# Nanobody variants against a loop-rich surface of riboflavin synthase

This site on riboflavin synthase from Enterobacteriaceae posed a problem of mixed chemistry. Its loops and an adjoining helix presented hydrophobic side chains among charged residues and backbone groups, so a binder had to cover nonpolar surface without stranding polar atoms away from water.

Target sequence: MFTGIVQGVGKVVRVLKKDHFQQYTVKFPKNLLIPKIQVGMSISNNGCCLSVTKTENNEISFDLIRKTLEMTNFGNVQVGDLINLERSIRFGDEIGGHLMSGHIFTIAKIIKISKSKNNLIISLSPKKIESMNYILETGFIGIDGISLTVGKVLKKSFHINLIPETIRSTNISKRKIDDFVNVEIDPYTQSIVETTKRIMQKK

Starting nanobody: EVQLVESGGGLVQPGRSLTLSCAASGFLVSLNLMGWYRQAPGKQRELVAAIFVDSLQYADSVKGRFTISRDNAKNSIYLQMNSLRPEDTALYYCAAALRRGGKVEYWGQGTQVTVSS

Folding the sequences together gives this model.
């Protein structure tokens, strides 16, 4: 499980296409190599929980299965791409963001980028419109593995507000209009919505 | 109203097995952080096992012997305890963290597990 506090930004150094999956390799920043990364560990890559398949110095490899390629922005991953990274946490560790599973619900397109003094406002349009049922103003959301507060919510889009720390410490400052980002719905919000639906169906 | 109702505790001999159950109401166990804690006499309450979506965690002292699981249809979690030892004797609590901070906010009443010859 993850918190959405990005611990570092890696760079894709290799992508190898296979018949049923892709292998991709990320150069990790030195601060994320300690304690030693081992095969089988779970690491958030742009909010997607992936298992380490190979380690070689500061280069860490993962497998991207067909479902991952279809459901996430990894379908278009290229050498040189910047990846938000977070190691999995243990229950009882301090949580700076919100609880995140590393399961991507959908991708969203960046449709507008606005500056407001020291802040950045990004407008996002989800590919799966039903995700809007779980995106509530002032709620939490996972965007490329970043825990963020939802701003304004519109019919088919929503805003996120980025503070200077998030801009400096993540890949989000390098994103452009028409880029796709991974979206994880807040499990807490989803639980409330689904519980309410069950009550209403009994009426 | 949030409620956690535990069952399955008892007196067992060393090396035997027990299954603890926790039925939850007022929220979905499938989407929230759930766990089992235990407290032996004179000791601090400690985490035994936790489940959050697909993530499982165990205390080192129980790895390979205990298994946490979930039944979404019954909105319940379980603790399968195998190869029980006298040091596993404790009051076992079902726990839920329903807010983003991961802090346990709801506790069951506890169910006693006693491992003795």
């Amino acid at each position: 499980m993850f918190t959405g506090i990005v611990q570092g930004v890696g760079k894709v150094v290799r992508v190898l296409k296979k018949d049923h999956f892709q292998q991709y390799t990320v150069k990790f920043p030195k601060n994320l190599l300690i304690p030693k990364i081992q095969v089988g560990m779970s690491i958030s890559n742009n909010g997607c929980c992936l298992s380490v398949t190979k380690t070689e110095n500061n280069e860490i490899s993962f497998d991207l299965i067909r479902k991952t390629l279809e459901m996430t922005n990894f379908g278009n991953v290229q050498v040189g791409d910047l990846i938000n990274l977070e190691r999995s946490i243990r229950f009882g560790d301090e949580i700076g963001g919100h609880l995140m599973s590393g399961h991507i619900f959908t991708i969203a397109k960046i449709i507008k980028i606005s500056k407001s003094k020291n802040n950045l406002i990004i407008s996002l349009s989800p590919k799966k419109i039903e995700s809007m049922n779980y995106i509530l103003e002032t709620g939490f959301i996972g965007i490329d593995g970043i825990s963020l507060t939802v701003g304004k919510v519109l019919k088919k889009s929503f805003h996120i507000n980025l503070i200077p720390e998030t801009i400096r410490s993540t890949n989000i400052s390098k994103r452009k209009i028409d880029d796709f980002v991974n979206v994880e719905i807040d499990p807490y919000t989803q639980s409330i919505v689904e519980t309410t639906k069950r009550i209403m169906q009994k009426k | 109203e949030v409620q956690l109702v535990e069952s399955g505790g008892g007196l067992v001999q060393p090396g035997r097995s027990l299954t603890l159950s926790c039925a939850a109401s007022g929220f979905l166990v499938s989407l929230n952080l759930m766990g089992w804690y235990r407290q032996a006499p004179g000791k601090q309450r400690e985490l035994v096992a936790a489940i959050f979506v697909d993530s499982l965690q165990y205390a080192d002292s129980v790895k390979g012997r205990f298994t946490i699981s979930r039944d979404n249809a019954k909105n319940s979690i379980y603790l399968q305890m195998n190869s029980l030892r006298p040091e596993d004797t404790a009051l076992y609590y079902c726990a839920a963290a329903l807010r983003r901070g991961g802090k346990v906010e709801y506790w069951g009443q506890g169910t006693q597990v006693t491992v003795s010859s």

Nothing was measured in the laboratory; all structures and effects on binding were computed. Numbering is sequential along each chain and follows no antibody scheme. Every mutation was in the nanobody, and each candidate was built from and compared with the baseline, the best design up to that point.

## The CDR2 face and neighboring loops

Phe52Pro scored far below the starting design. In CDR2, the phenylalanine had rested against target Met1, Leu99, Met100, Ser101 and Pro187, and the variant could not be placed reliably. Proline probably covered too little of this largely nonpolar patch, and may also have distorted the loop.

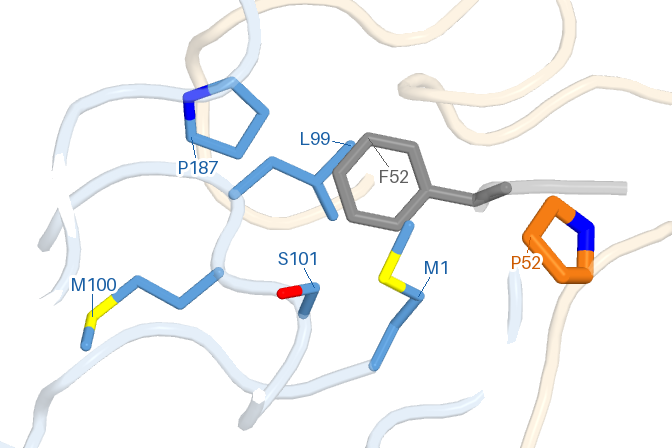
Phe52Pro beside target Met1, Leu99, Met100, Ser101 and Pro187, with the old side chain gray, the new one orange and target residues blue. The close-ups each come from a single predicted structure, whose polar contacts are dashed; the description keeps to bonds found in a majority of the models.

Pairing Leu31His in CDR1 with Phe52Leu was disfavored by the calculation. Leu31 had contacted target Pro187, Gln190 and Ser191, but the new geometry was uncertain. Leucine at 52 remained hydrophobic while giving up the broad ring; either mutation could have been responsible.

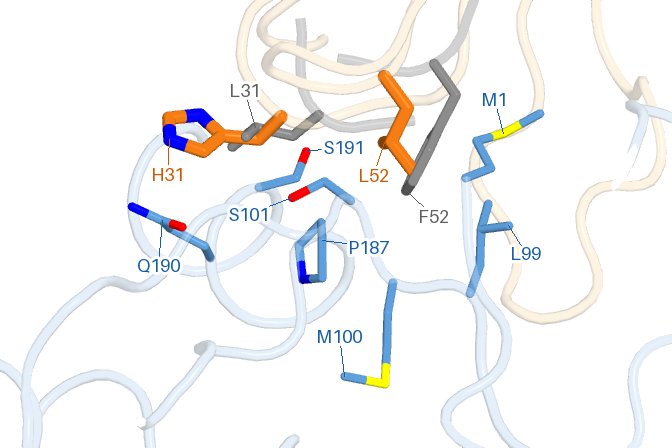
Phe52Leu and Leu31His near target Met1, Leu99, Pro187, Gln190 and Ser191.

Phe52Asn with Arg100Gly was expected to hurt greatly. In CDR3, Arg100 had lain against target His98 and Phe140 and formed a salt bridge with target Asp186. This candidate removed both that charge and the CDR2 ring, and yielded no dependable complex.

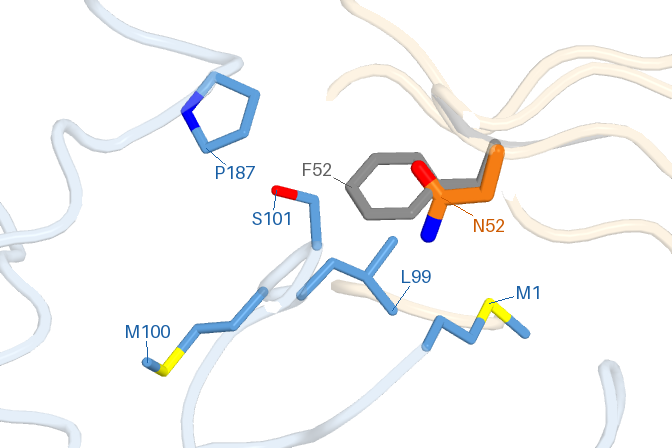
Phe52Asn, laid onto the earlier pose, with target Met1, Leu99, Met100, Ser101 and Pro187.

Asp54Leu with Gly101Phe scored about level with the baseline and was not kept. Leu54 lost the aspartate's hydrogen bond to target His103, while Phe101 reached target Phe140, where glycine had only grazed target Ile95. A loss in CDR2 may have cancelled a gain in CDR3.

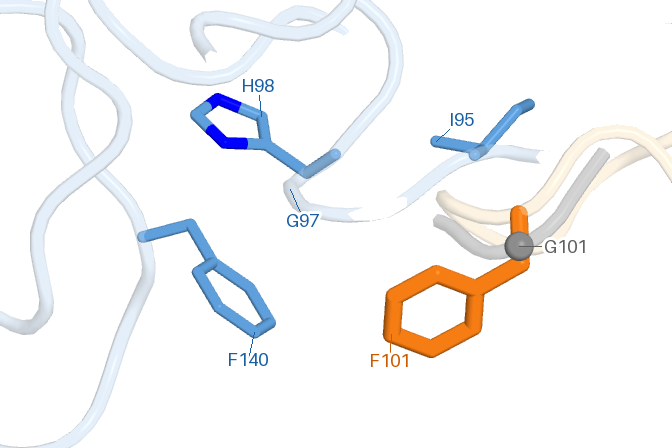
Gly101Phe with target Ile95, Gly97, His98 and Phe140.

The calculation strongly disfavored Ala50Pro with Leu98Tyr. Ala50 in CDR2 had sat against target Phe91, and Leu98 in CDR3 had skimmed target Tyr188. Proline may have disturbed the backbone, or tyrosine may have needed more room, but the model was too uncertain to say.

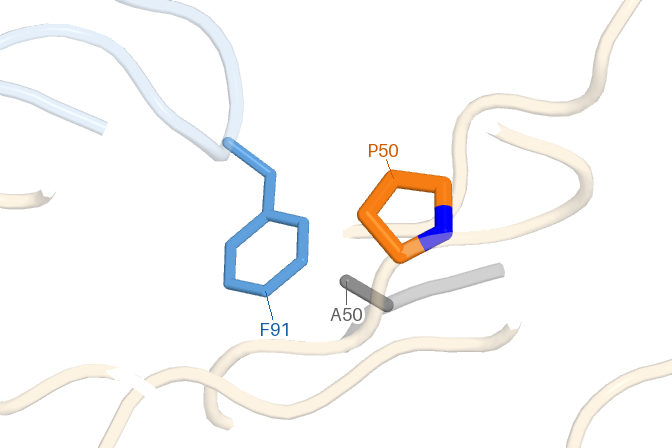
Ala50Pro beside target Phe91.

Val53Thr with Arg100Gln scored below the baseline, still the starting design. Val53 in CDR2 had touched target Ser101. Threonine added polarity there, and neutral glutamine could not retain the salt bridge to target Asp186. Either was a plausible cost, although the new contacts were unresolved.

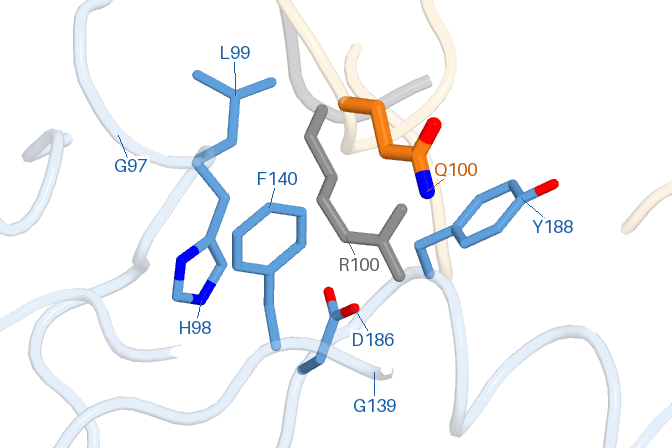
Arg100Gln, laid onto the earlier pose, near target His98, Phe140, Asp186 and Tyr188.

## CDR1, the target helix and the Phe91 loop

Leu31Gly was favored by the calculation and became the baseline. Glycine only brushed target Pro187, Tyr188 and Ser191, giving up leucine's closer packing, but nanobody Val53 gained contact with target Pro187. Removing the side chain may have let the neighboring loops settle against the start of the helix.

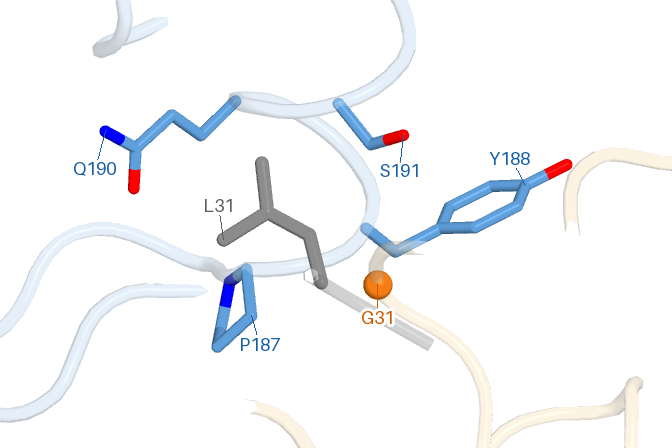
Leu31Gly with target Pro187, Tyr188, Gln190 and Ser191.

On this background, Ser30His with Gly35Trp scored far below the baseline. Ser30 had hydrogen-bonded to target Ser191 through both backbone and side chain, and Gly35 had lain just within reach of target Phe91. No reliable arrangement emerged, possibly because the added rings crowded CDR1.

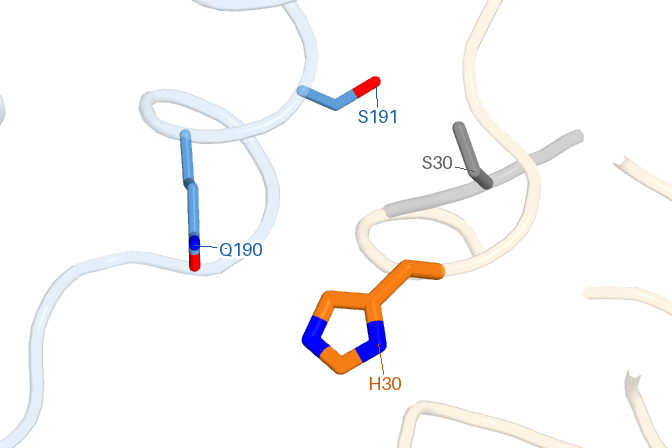
Ser30His beside target Gln190 and Ser191.

Leu33His with Gly102Leu was expected to hurt severely. Leu33 in CDR1 had nestled among target Met1, Phe91 and Leu99, while Gly102 in CDR3 had shared a backbone hydrogen bond with target Gly92. The variant's placement was uncertain, but histidine may have suited those nonpolar neighbors poorly, and leucine may have restricted the CDR3 backbone.

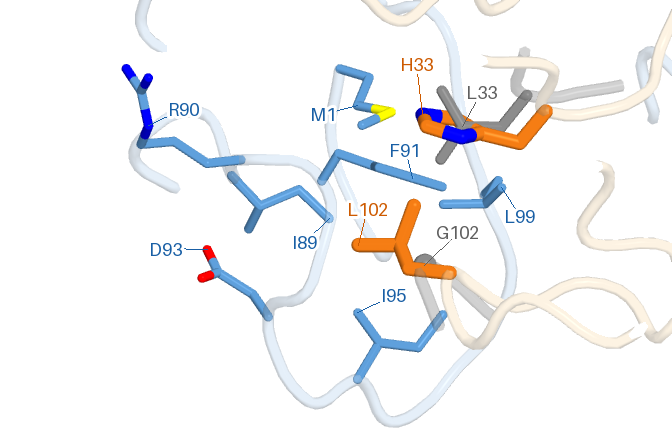
Gly102Leu and Leu33His near target Met1, Phe91, Asp93, Ile95 and Leu99.

Ser55Asp with Glu105Ile scored above the baseline, and both were carried forward. Ser55 in CDR2 had made only glancing contacts, whereas aspartate lay against target Met1 and hydrogen-bonded to its backbone. In CDR3, isoleucine met target Phe91, replacing a glutamate with no steady partner. Nanobody Lys103 also gained a hydrogen bond to the backbone of target Gly92. Both polar pairing and nonpolar coverage could have contributed.

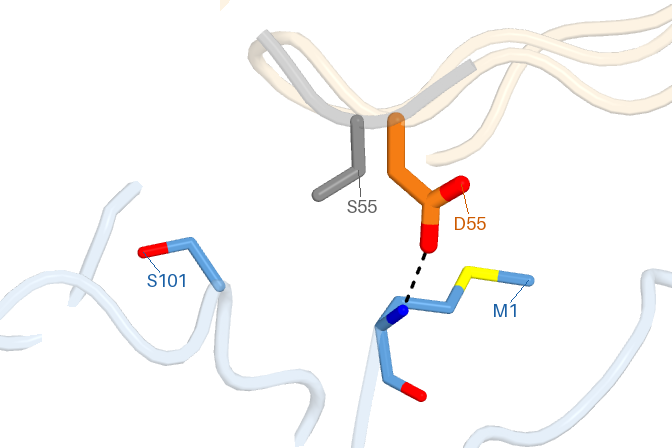
Ser55Asp with target Met1 and Ser101.

Ser30Thr with Gly31Glu was heavily disfavored by the calculation. Ser30 and the backbone of Gly31 had each hydrogen-bonded to target Ser191, and the variant had no trustworthy placement. Restoring bulk at 31, now with a charge, may have undone the closer fit, though threonine's role was not separated.

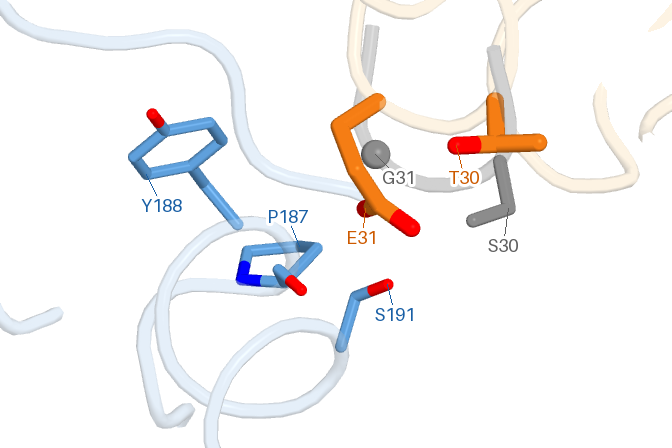
Gly31Glu and Ser30Thr beside target Pro187, Tyr188 and Ser191.

## The surfaces beneath CDR1 and CDR3

Ser30Asp with Lys103Tyr was expected to help greatly, and this candidate became the baseline. Asp30 lay against target Ser191, with a backbone hydrogen bond replacing serine's bond. Tyr103 exchanged lysine's contact with target Gly92 for packing against target Ile95, His98 and Leu99, plus a hydrogen bond to that leucine's backbone. A ring bearing a hydroxyl plausibly suited this mixed surface. Elsewhere, nanobody Arg99 gained a salt bridge to target Asp186, nanobody Tyr58 a backbone hydrogen bond to target Arg90, and nanobody Ala95 contact with target Phe91.

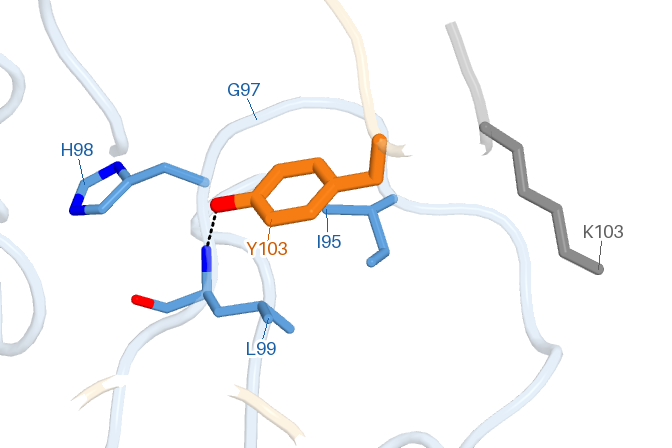
Lys103Tyr, with the old binder laid onto the new pose, beside target Ile95, Gly97, His98 and Leu99.

Gly35Ser with Tyr103Asn scored far below the new baseline. Position 35 remained marginal to target Phe91, but Asn103 kept only a faint contact with target Ile95. The nanobody also lost its Tyr58 hydrogen bond and its Ala95 and Ala97 packing against target Phe91. The contacts pointed toward loss of the tyrosine, without excluding an effect of serine.

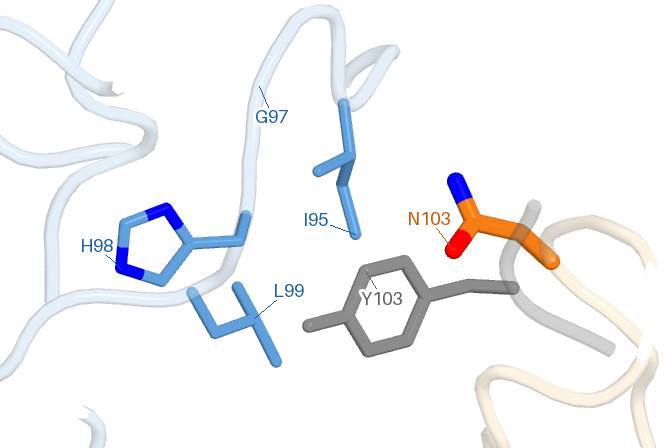
Tyr103Asn with target Ile95, Gly97, His98 and Leu99.

The calculation disfavored Leu33Gly alone. Glycine lost leucine's contact with target Met1 and scarcely reached target Phe91 and Leu99, and the nanobody's Tyr58 hydrogen bond disappeared. The leucine evidently helped fill the space between these hydrophobic residues.

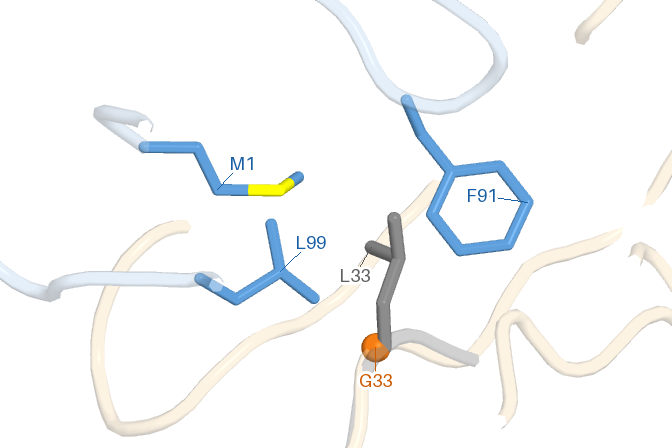
Leu33Gly among target Met1, Phe91 and Leu99.

Asp30Arg with Ala97Asn was expected to make little difference, and the baseline stood. Arg30 preserved the backbone hydrogen bond and packing at target Ser191, despite approaching the like charge of target Arg198. Asn97 in CDR3 kept alanine's contact with target Phe91. A negative charge at 30 therefore seemed dispensable.

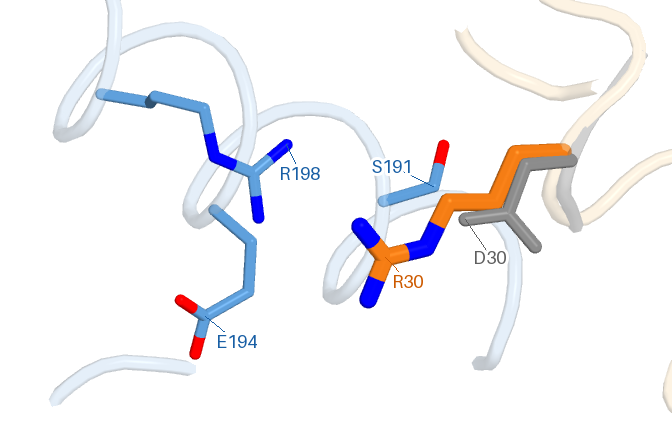
Asp30Arg near target Ser191, Glu194 and Arg198.

## The patch around target Leu99

Phe52Glu with Tyr58Phe, both in CDR2, scored far below the baseline. The complex could not be modelled with confidence. Phenylalanine at 58 could in principle keep the backbone hydrogen bond to target Arg90, so placing a charge on the nonpolar patch beneath position 52 was the likelier cause.

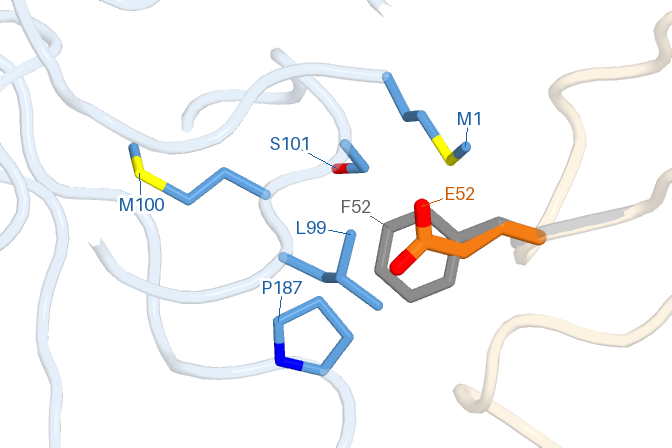
Phe52Glu, laid onto the earlier pose, with target Met1, Leu99, Met100, Ser101 and Pro187.

Phe52Leu with Tyr103Leu was strongly disfavored by the calculation. Both rings had contacted target Leu99, and the variant's position was unresolved. Hydrophobicity alone appeared insufficient at one or both positions, since leucine offered neither a flat ring nor a hydroxyl.

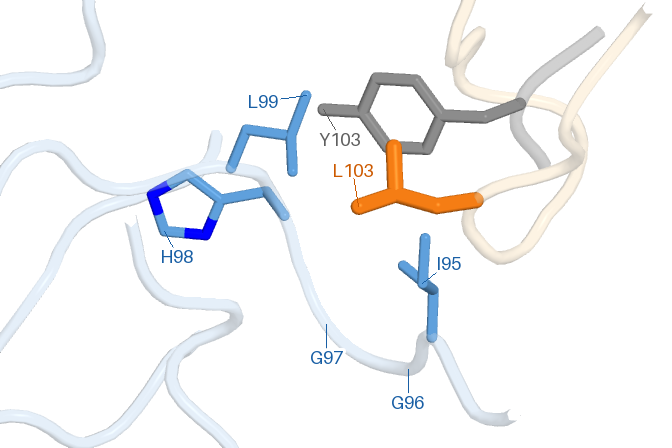
Tyr103Leu beside target Ile95, Gly96, Gly97, His98 and Leu99.

## The assembled interface

The best design carried Ser30Asp, Leu31Gly, Ser55Asp, Lys103Tyr and Glu105Ile. It scored far above the start, and its interface was predicted with confidence.

Final nanobody: EVQLVESGGGLVQPGRSLTLSCAASGFLVDGNLMGWYRQAPGKQRELVAAIFVDDLQYADSVKGRFTISRDNAKNSIYLQMNSLRPEDTALYYCAAALRRGGYVIYWGQGTQVTVSS

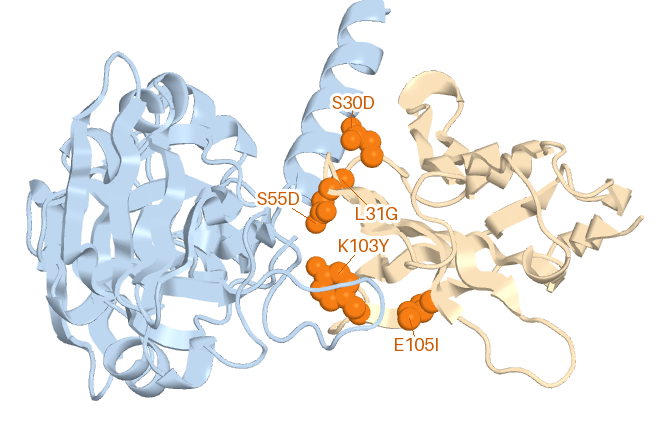
The whole final complex, with the target pale blue, the binder pale orange and side chains that differ from the start as orange spheres.

The predictions favored a hydrophobic center built from nanobody Phe52, Leu33 and Tyr103 around target Leu99, with nanobody Tyr37, Leu47, Ala50 and Ile105 against target Phe91. Around it, the preferred design placed hydrogen-bonding side chains at 54, 55 and 57, and Arg99 opposite target Asp186. Beside the helix, glycine was favored at 31, while position 30 bonded through its backbone and appeared to tolerate either charge.

The predictions argued against replacing the rings at 52 and 103, shrinking or adding polarity to Leu33, and restoring bulk at 31. Proline at 50 and large residues at 35 or 102 also appeared unfavorable, though only in paired mutations. The firmest evidence, from single mutations, supported Phe52, Leu33 and Gly31.